Researcher: The target is a plasmid maintenance system killer protein from Corynebacterium, possibly just one domain, and the site spans several strands and their neighbouring loops. The binder is a nanobody, numbered sequentially along its chain.

Target sequence: MEFRRNSLRRFHTNGVPPKYIPPELRAAARRKLVMIARATNINDLRIPPANHLERLSGNLDGYYSIRVNAQWRIIFIWTEKGAVDVEFTDYHH

Starting nanobody: QVQLVESGGGLVQPGGSLRLSCAASGSTFKINNMGWYRQAPGKQRELVAHIFKDGATAYADSVKGRFTISRDNAKNTVYLQMNSLKPEDTAVYYCNEKRTLPGGDGYSFRGFKSSWGQGTQVTVSS

In silico complex, binder last:
């Protein structure tokens, strides 16, 4: 699993939270990162349904996302090496 | 502003080869991730290959071992070498640039940008 930013990689591996992730979401975000790291097929991420796995369009065409809450998502590209370009983002219209 | 122009598509028989090129105009090419996507009629656009700004690569399972993505930062060009072509590879192939997010407070969805080319047709027909 490859990350867009070193701070998110460190959060996944060492538990050191980056400042941009709200404190109340850090536990949930880390659990979702573990789910992505363990997935062997993109469809593994449809469970639990609350992930709301979707393919994105527009500026993020080519990405998948799973939700952390109503506003925040983890986005990534899915490849033979698993998830790459992994990022935590504020998805707000 | 980045503009992407694909070339090298065409008609080829199964087992044949093609090399696609994507010329990028813009001062940020070498710091951005690039990719190739394809869309067959009636299907969603799908990843083919991705190349990171540092040169690391990743592929869709369906093309692994047959396709190779590369970049030439001096020419602002991304290539896709396609070997052992199959009828299921028939699609319009698009070049894509994904900008790296700026540091600091640029983490919103609206801070993610990508650019797409117009596409080049690849037809693999028996």
């Amino acid at each position: 699993m490859e990350f867009r930013r070193n701070s998110l990689r460190r959060f996944h591996t060492n538990g050191v939270p980056p400042k941009y992730i709200p404190p109340e979401l850090r536990a949930a975000a880390r659990r979702k990162l573990v789910m992505i790291a363990r997935a062997t097929n993109i469809n593994d991420l449809r469970i639990p349904p609350a992930n709301h796995l979707e393919r994105l369009s527009g500026n993020l065409d080519g990405y998948y996302s799973i939700r952390v809450n109503a506003q925040w998502r983890i986005i990534f590209i899915w490849t033979e090496k698993g998830a790459v370009d992994v990022e935590f983002t504020d998805y707000h219209h | 502003q980045v503009q992407l122009v694909e070339s090298g598509g065409g008609l080829v028989q199964p087992g044949g080869s093609l090399r696609l090129s994507c010329a990028a105009s813009g001062s940020t090419f070498k710091i951005n991730n690039m990719g190739w996507y394809r869309q067959a009629p009636g299907k969603q656009r799908e990843l083919v290959a991705h190349i990171f700004k540092d040169g690391a690569t990743a592929y869709a399972d369906s093309v692994k071992g047959r396709f190779t993505i590369s970049r030439d930062n001096a020419k602002n060009t991304v290539y896709l070498q396609m070997n052992s072509l199959k009828p299921e590879d028939t699609a319009v192939y698009y070049c894509n640039e994904k900008r790296t997010l700026p540091g600091g407070d640029g983490y919103s969805f609206r801070g993610f940008k990508s650019s797409w080319g117009q596409g080049t047709q690849v037809t693999v027909s028996s």

Modeller: Every structure and binding change here is computed, not measured. The starting nanobody has no reliable predicted pose.

Researcher: Which binds more tightly, the starting design or a candidate with Ser108Lys in CDR3?

Modeller: The starting design, by prediction. Neither docks convincingly, so contacts cannot explain why the long, positive lysine fares worse.

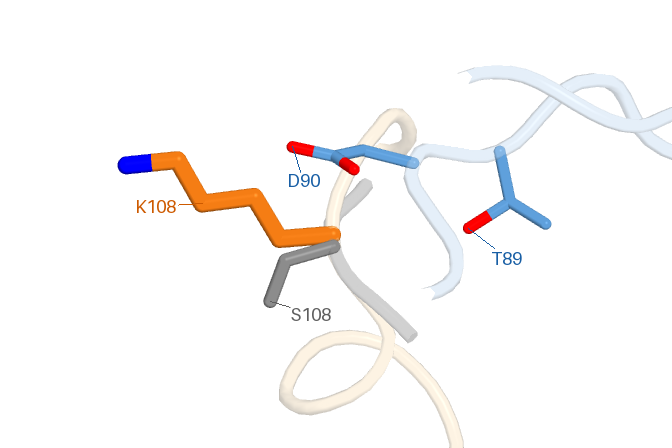
Ser108Lys near target Thr89 and Asp90, with the old side chain gray, the new one orange and target residues blue. The close-ups each come from a single predicted structure, whose polar contacts are dashed; only those that persist from model to model count as bonds in the text.

Researcher: What is the expected outcome of Ser108Gly?

Modeller: Binding is likely impaired. Glycine removes the side chain and loosens the backbone, but the pose stays uncertain, and so does the cause.

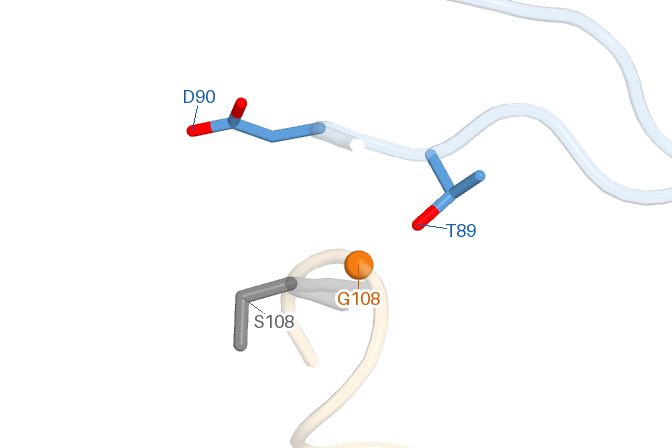
Ser108Gly near target Thr89 and Asp90.

Researcher: Is binding stronger or weaker with Phe52Asn/Pro102Gly?

Modeller: About equal in the prediction. Neither Asn52 in CDR2 nor Gly102 in CDR3 holds a steady target contact, and the starting design stays.

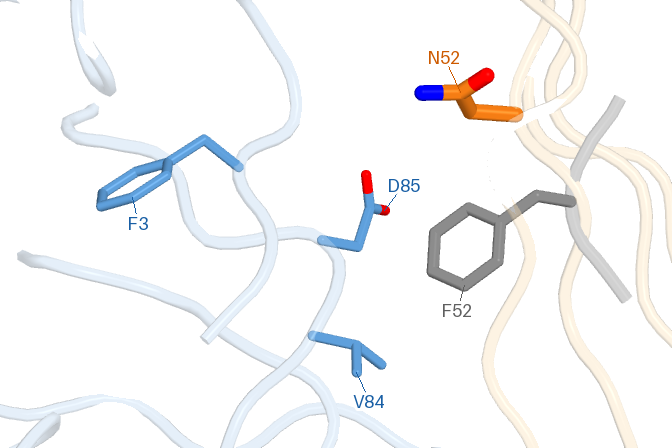
Phe52Asn near target Phe3, Val84 and Asp85.

Researcher: How would you describe the impact of Tyr59Glu/Tyr107His?

Modeller: Most likely negative. CDR2 and CDR3 each lose a tyrosine, but without a trustworthy pose I cannot blame either mutation.

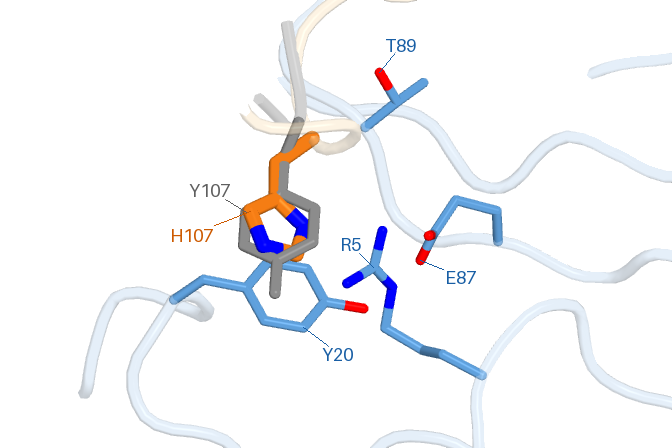
Tyr107His near target Arg5, Tyr20, Glu87 and Thr89.

Researcher: Does Phe109Pro improve binding, or is it a liability?

Modeller: It is a predicted liability. Proline removes an aromatic ring and a backbone hydrogen-bond donor from CDR3. Either might matter, though the docking remains unresolved.

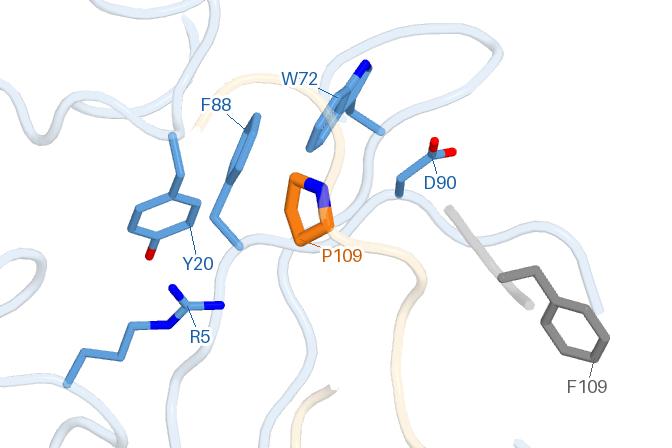
Phe109Pro, with the old binder laid onto the new pose, near target Tyr20, Trp72 and Asp90.

Researcher: Which binds more tightly, Phe52Ser or the starting design?

Modeller: Phe52Ser, by a large predicted margin, making it the best design so far. A credible pose appears, yet Ser52 has no persistent target contact. Perhaps a very small side chain lets CDR2 settle. Asparagine brought no such gain, but it is larger and came with another mutation.

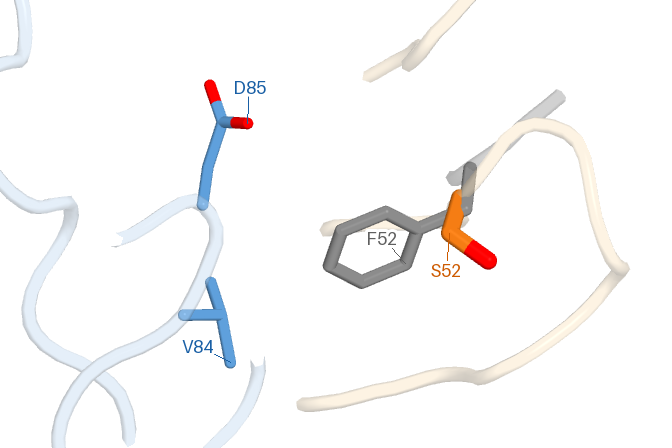
Phe52Ser near target Val84 and Asp85.

Researcher: Building on that, what do you expect from Thr57Pro/Tyr107Ile?

Modeller: Likely improved binding, and both carry forward. Pro57 keeps threonine's backbone hydrogen bond to target Lys81 and may stiffen CDR2. Ile107 keeps tyrosine's packing against target Tyr20 and its backbone bonds to target Thr89 and Asp90, but loses target Trp72. The contacts do not show which mutation helps.

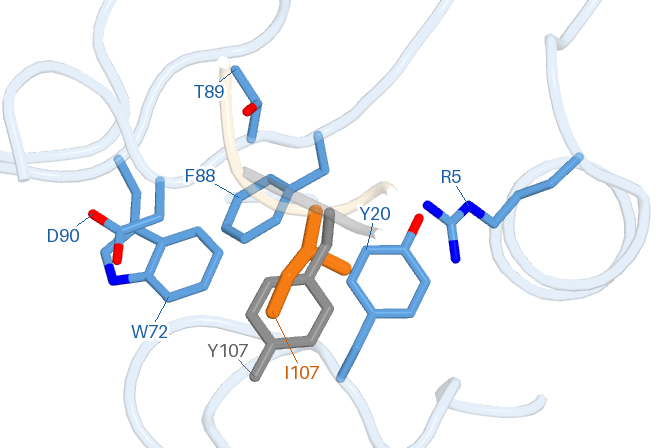
Tyr107Ile near target Tyr20, Trp72, Thr89 and Asp90.

Researcher: Stronger or weaker with Ala58Val?

Modeller: Much weaker in the model, which no longer places the nanobody reliably. Ala58 in CDR2 rests against target Thr79 and Lys81, where a branched side chain probably lacks room.

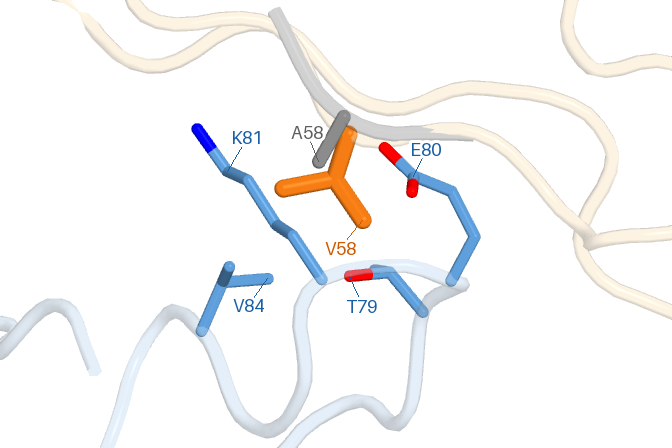
Ala58Val, laid onto the earlier design's pose, near target Thr79, Lys81 and Val84.

Researcher: What impact does Lys98Asn have?

Modeller: Most likely positive, so it joins the best design so far. Lys98 in CDR3 lies against target Tyr63 and Ile77. Asparagine gives up the Ile77 contact, keeps the other, and hydrogen-bonds to the target's Arg4, Tyr63 and Asn59 backbone. A neutral amide, able to donate and accept hydrogen bonds, plausibly suits that arginine's surroundings better than another positive charge.

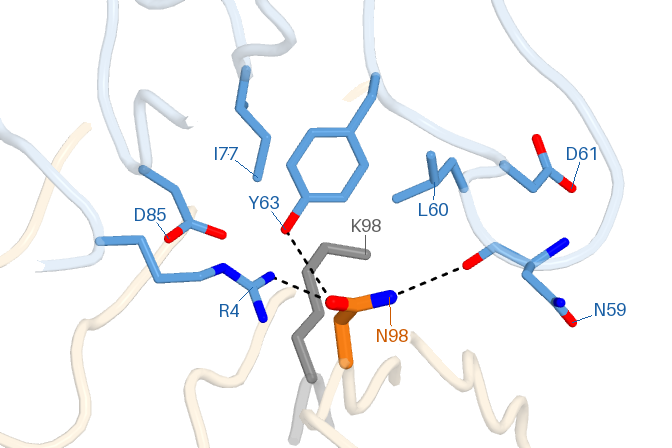
Lys98Asn near target Arg4, Asn59, Tyr63 and Ile77.

Researcher: Is Asn98Ile/Ile107Lys an improvement or a liability?

Modeller: Neither; it is predicted to be neutral and is not kept. Ile98 loses the amide's bonds but still meets target Tyr63 and bonds to target Arg4 through its backbone. Lys107 retains target Tyr20, while binder positions 107 and 109 lose their backbone bonds to target Thr89 and Asp90. New contacts may compensate: binder Phe109 reaches target Arg5 and Glu87, and binder Ser114 gains a hydrogen bond to target Asn59.

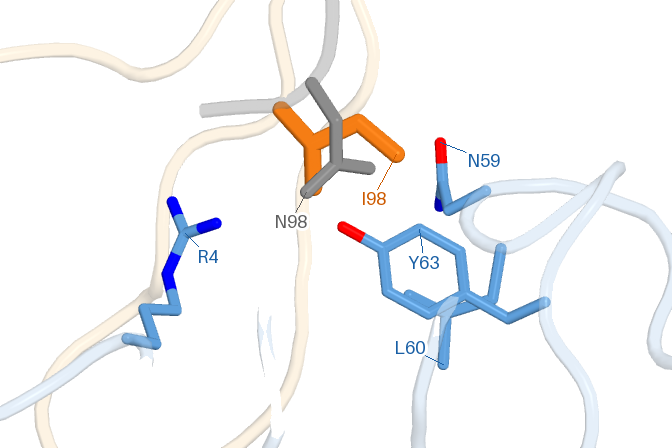
Asn98Ile near target Arg4, Asn59 and Tyr63.

Researcher: Which binds more tightly, Ser114Glu or the best design so far?

Modeller: The best design so far, by a wide computed margin. Ser114 in CDR3 hydrogen-bonds to the backbone of target Asn59, and with glutamate no dependable pose remains. A longer, negative side chain may fit poorly against a target loop that carries Asp61.

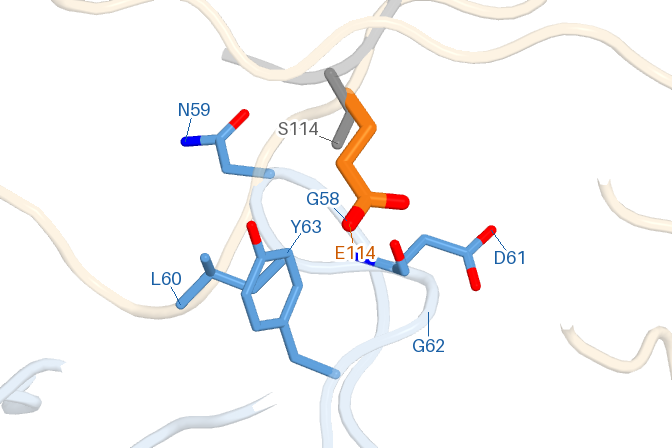
Ser114Glu, laid onto the earlier design's pose, near target Asn59, Leu60 and Asp61.

Researcher: What is the expected result of Lys113Tyr?

Modeller: Likely impaired binding. Both side chains only graze target Asn59, but binder Asn98 loses its bonds to target Arg4 and the Asn59 backbone. The ring may disturb CDR3 indirectly.

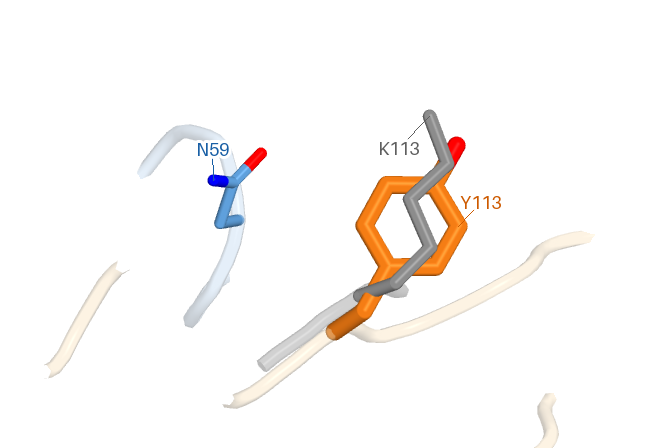
Lys113Tyr near target Asn59.

Researcher: Is Ile107Thr stronger or weaker?

Modeller: About equal by prediction, so isoleucine stays. Threonine only brushes target Tyr20, and the backbone bonds from binder positions 107 and 109 to target Thr89 and Asp90 disappear. Binder Phe109 trades packing on target Tyr91 for Thr89, while binder Phe112 picks up Tyr91. CDR3 seems able to rearrange at little cost.

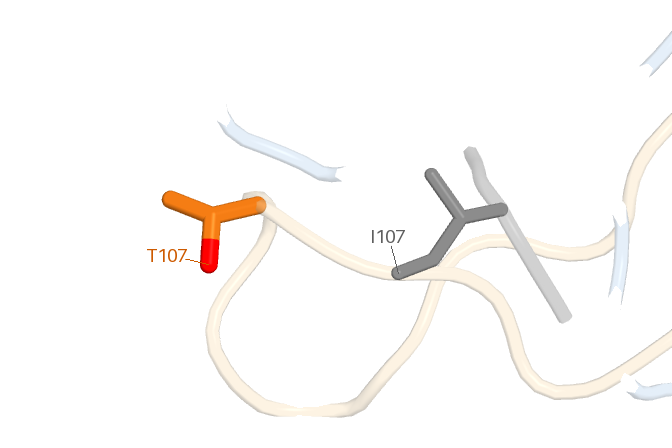
Ile107Thr, with the old binder laid onto the new pose and no target residue close enough to draw.

Researcher: How does Pro57Phe affect binding?

Modeller: Very negatively, most likely. The backbone bond to target Lys81 survives, and binder Asp61 now presses against target Glu80. Losing proline's rigidity or bringing two acids together could hurt, but the contacts hardly explain so large a drop.

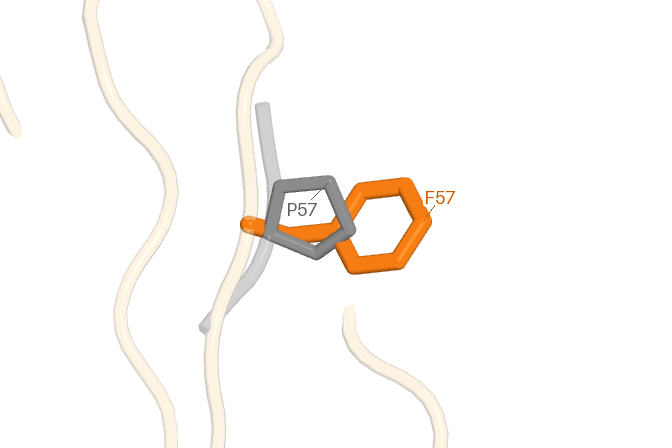
Pro57Phe, with no target residue close enough to draw.

Researcher: Does Ala58Val/Ser108Asn help or hurt?

Modeller: It is a major predicted liability. Asn108 bonds to the backbone of target Asp90, which serine scarcely reaches. But position 58 shifts from target Thr79 to Lys81 and Val84, and binder Pro57, Arg45 and Tyr37 each lose a contact. Like charges also meet: binder Asp61 with target Glu80, and binder Lys64 with target Lys81. Valine is the likelier cause, since it also fares badly alone.

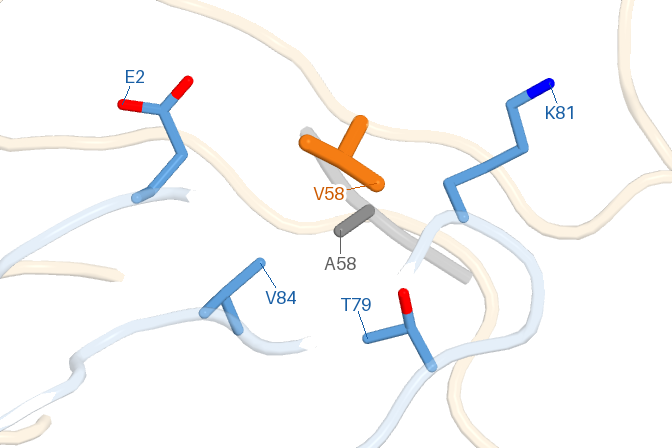
Ala58Val near target Thr79, Lys81 and Val84.

Researcher: Which binds more tightly, Ala56His/Gly106Pro or the best design so far?

Modeller: The new candidate, by prediction, and both mutations are kept. His56 in CDR2, like alanine, hardly touches target Glu2. Gly106 in CDR3 only skims target Arg5, whereas proline packs against target Tyr20 and Trp72. Binder Ile107 leaves Tyr20, while binder Asp105 meets it and forms a salt bridge with target Arg5. Proline's rigid ring suits aromatic surfaces and may organize the loop, though its contribution is not isolated.

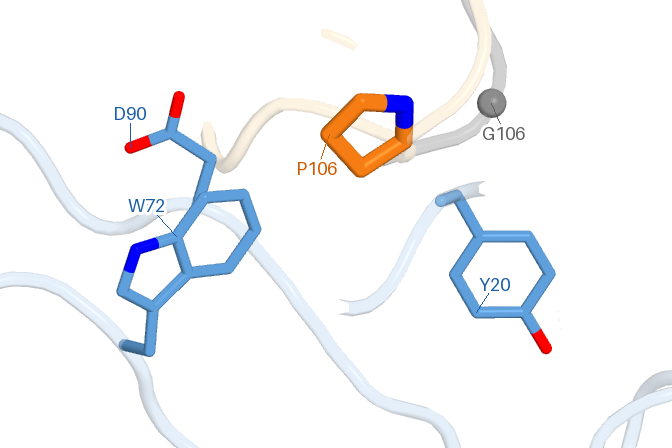
Gly106Pro, with the old binder laid onto the new pose, near target Tyr20, Trp72 and Asp90.

Researcher: What do you expect from His56Lys/Ala58Thr?

Modeller: Binding is likely to be greatly impaired. Lys56 turns histidine's glancing contact with target Glu2 into a salt bridge, but Thr58 loses alanine's contact with target Val84. Binder Leu47 and His50 both leave target Ile77, and binder Asp61 crowds target Glu80. Threonine branches like valine, so I suspect position 58, although the pair is not separated.

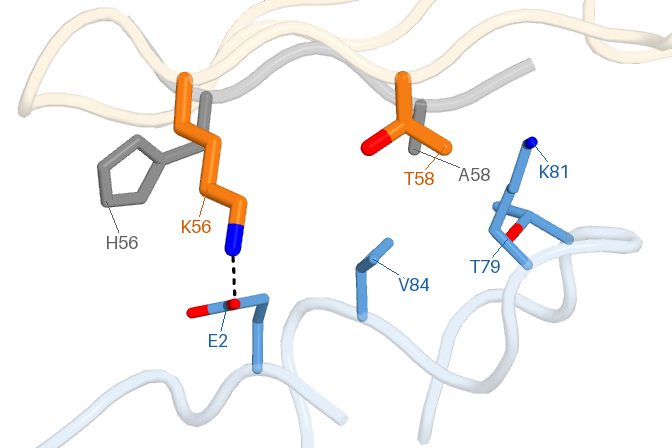
His56Lys/Ala58Thr near target Glu2, Thr79, Lys81 and Val84.

Researcher: Which design comes out best overall?

Modeller: The one carrying Phe52Ser/Ala56His/Thr57Pro/Lys98Asn/Gly106Pro/Tyr107Ile. It has a confident modelled interface and is predicted to bind far better than the start.

Final sequence: QVQLVESGGGLVQPGGSLRLSCAASGSTFKINNMGWYRQAPGKQRELVAHISKDGHPAYADSVKGRFTISRDNAKNTVYLQMNSLKPEDTAVYYCNENRTLPGGDPISFRGFKSSWGQGTQVTVSS

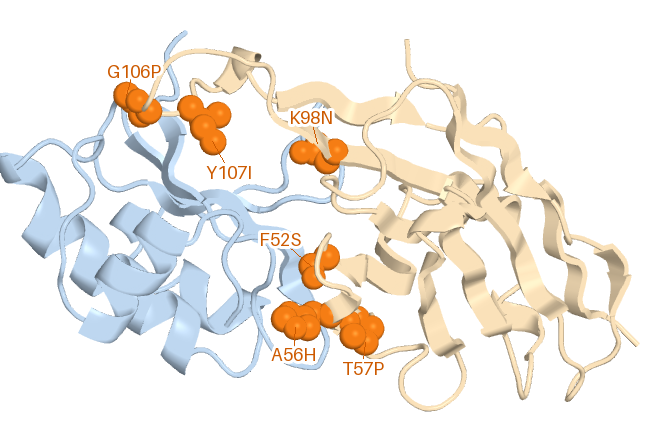
The final complex, with the target pale blue, the binder pale orange and side chains that differ from the start as orange spheres.

Researcher: What does this target want from a binder?

Modeller: In CDR2, the predictions favor a small serine at 52, proline at 57 and alanine at 58, lying close against target Thr79, Lys81 and Val84. Binder Leu47 and His50 cover target Ile77, and framework Lys64 pairs with target Glu80.

In CDR3, they favor a neutral residue at 98, with asparagine bonding to target Arg4 and Asn59, and a small serine at 114. Acidic Asp105 complements target Arg5, and Pro106 sits against target Tyr20 and Trp72. Aromatic Phe109 and Phe112 pack around target Leu60. Binder positions 107 and 109 make backbone bonds to target Thr89 and Asp90, although 107 tolerates several side chains and other contacts appear able to replace those bonds.

The predictions argue against branching at 58, phenylalanine at 52 or 57, glutamate at 114, tyrosine at 113, and arrangements that push binder Asp61 toward target Glu80. Less securely, they disfavor lysine or glycine at 108 and proline at 109. An added salt bridge or hydrogen bond is not predicted to rescue a candidate whose close fit around CDR2 is disturbed.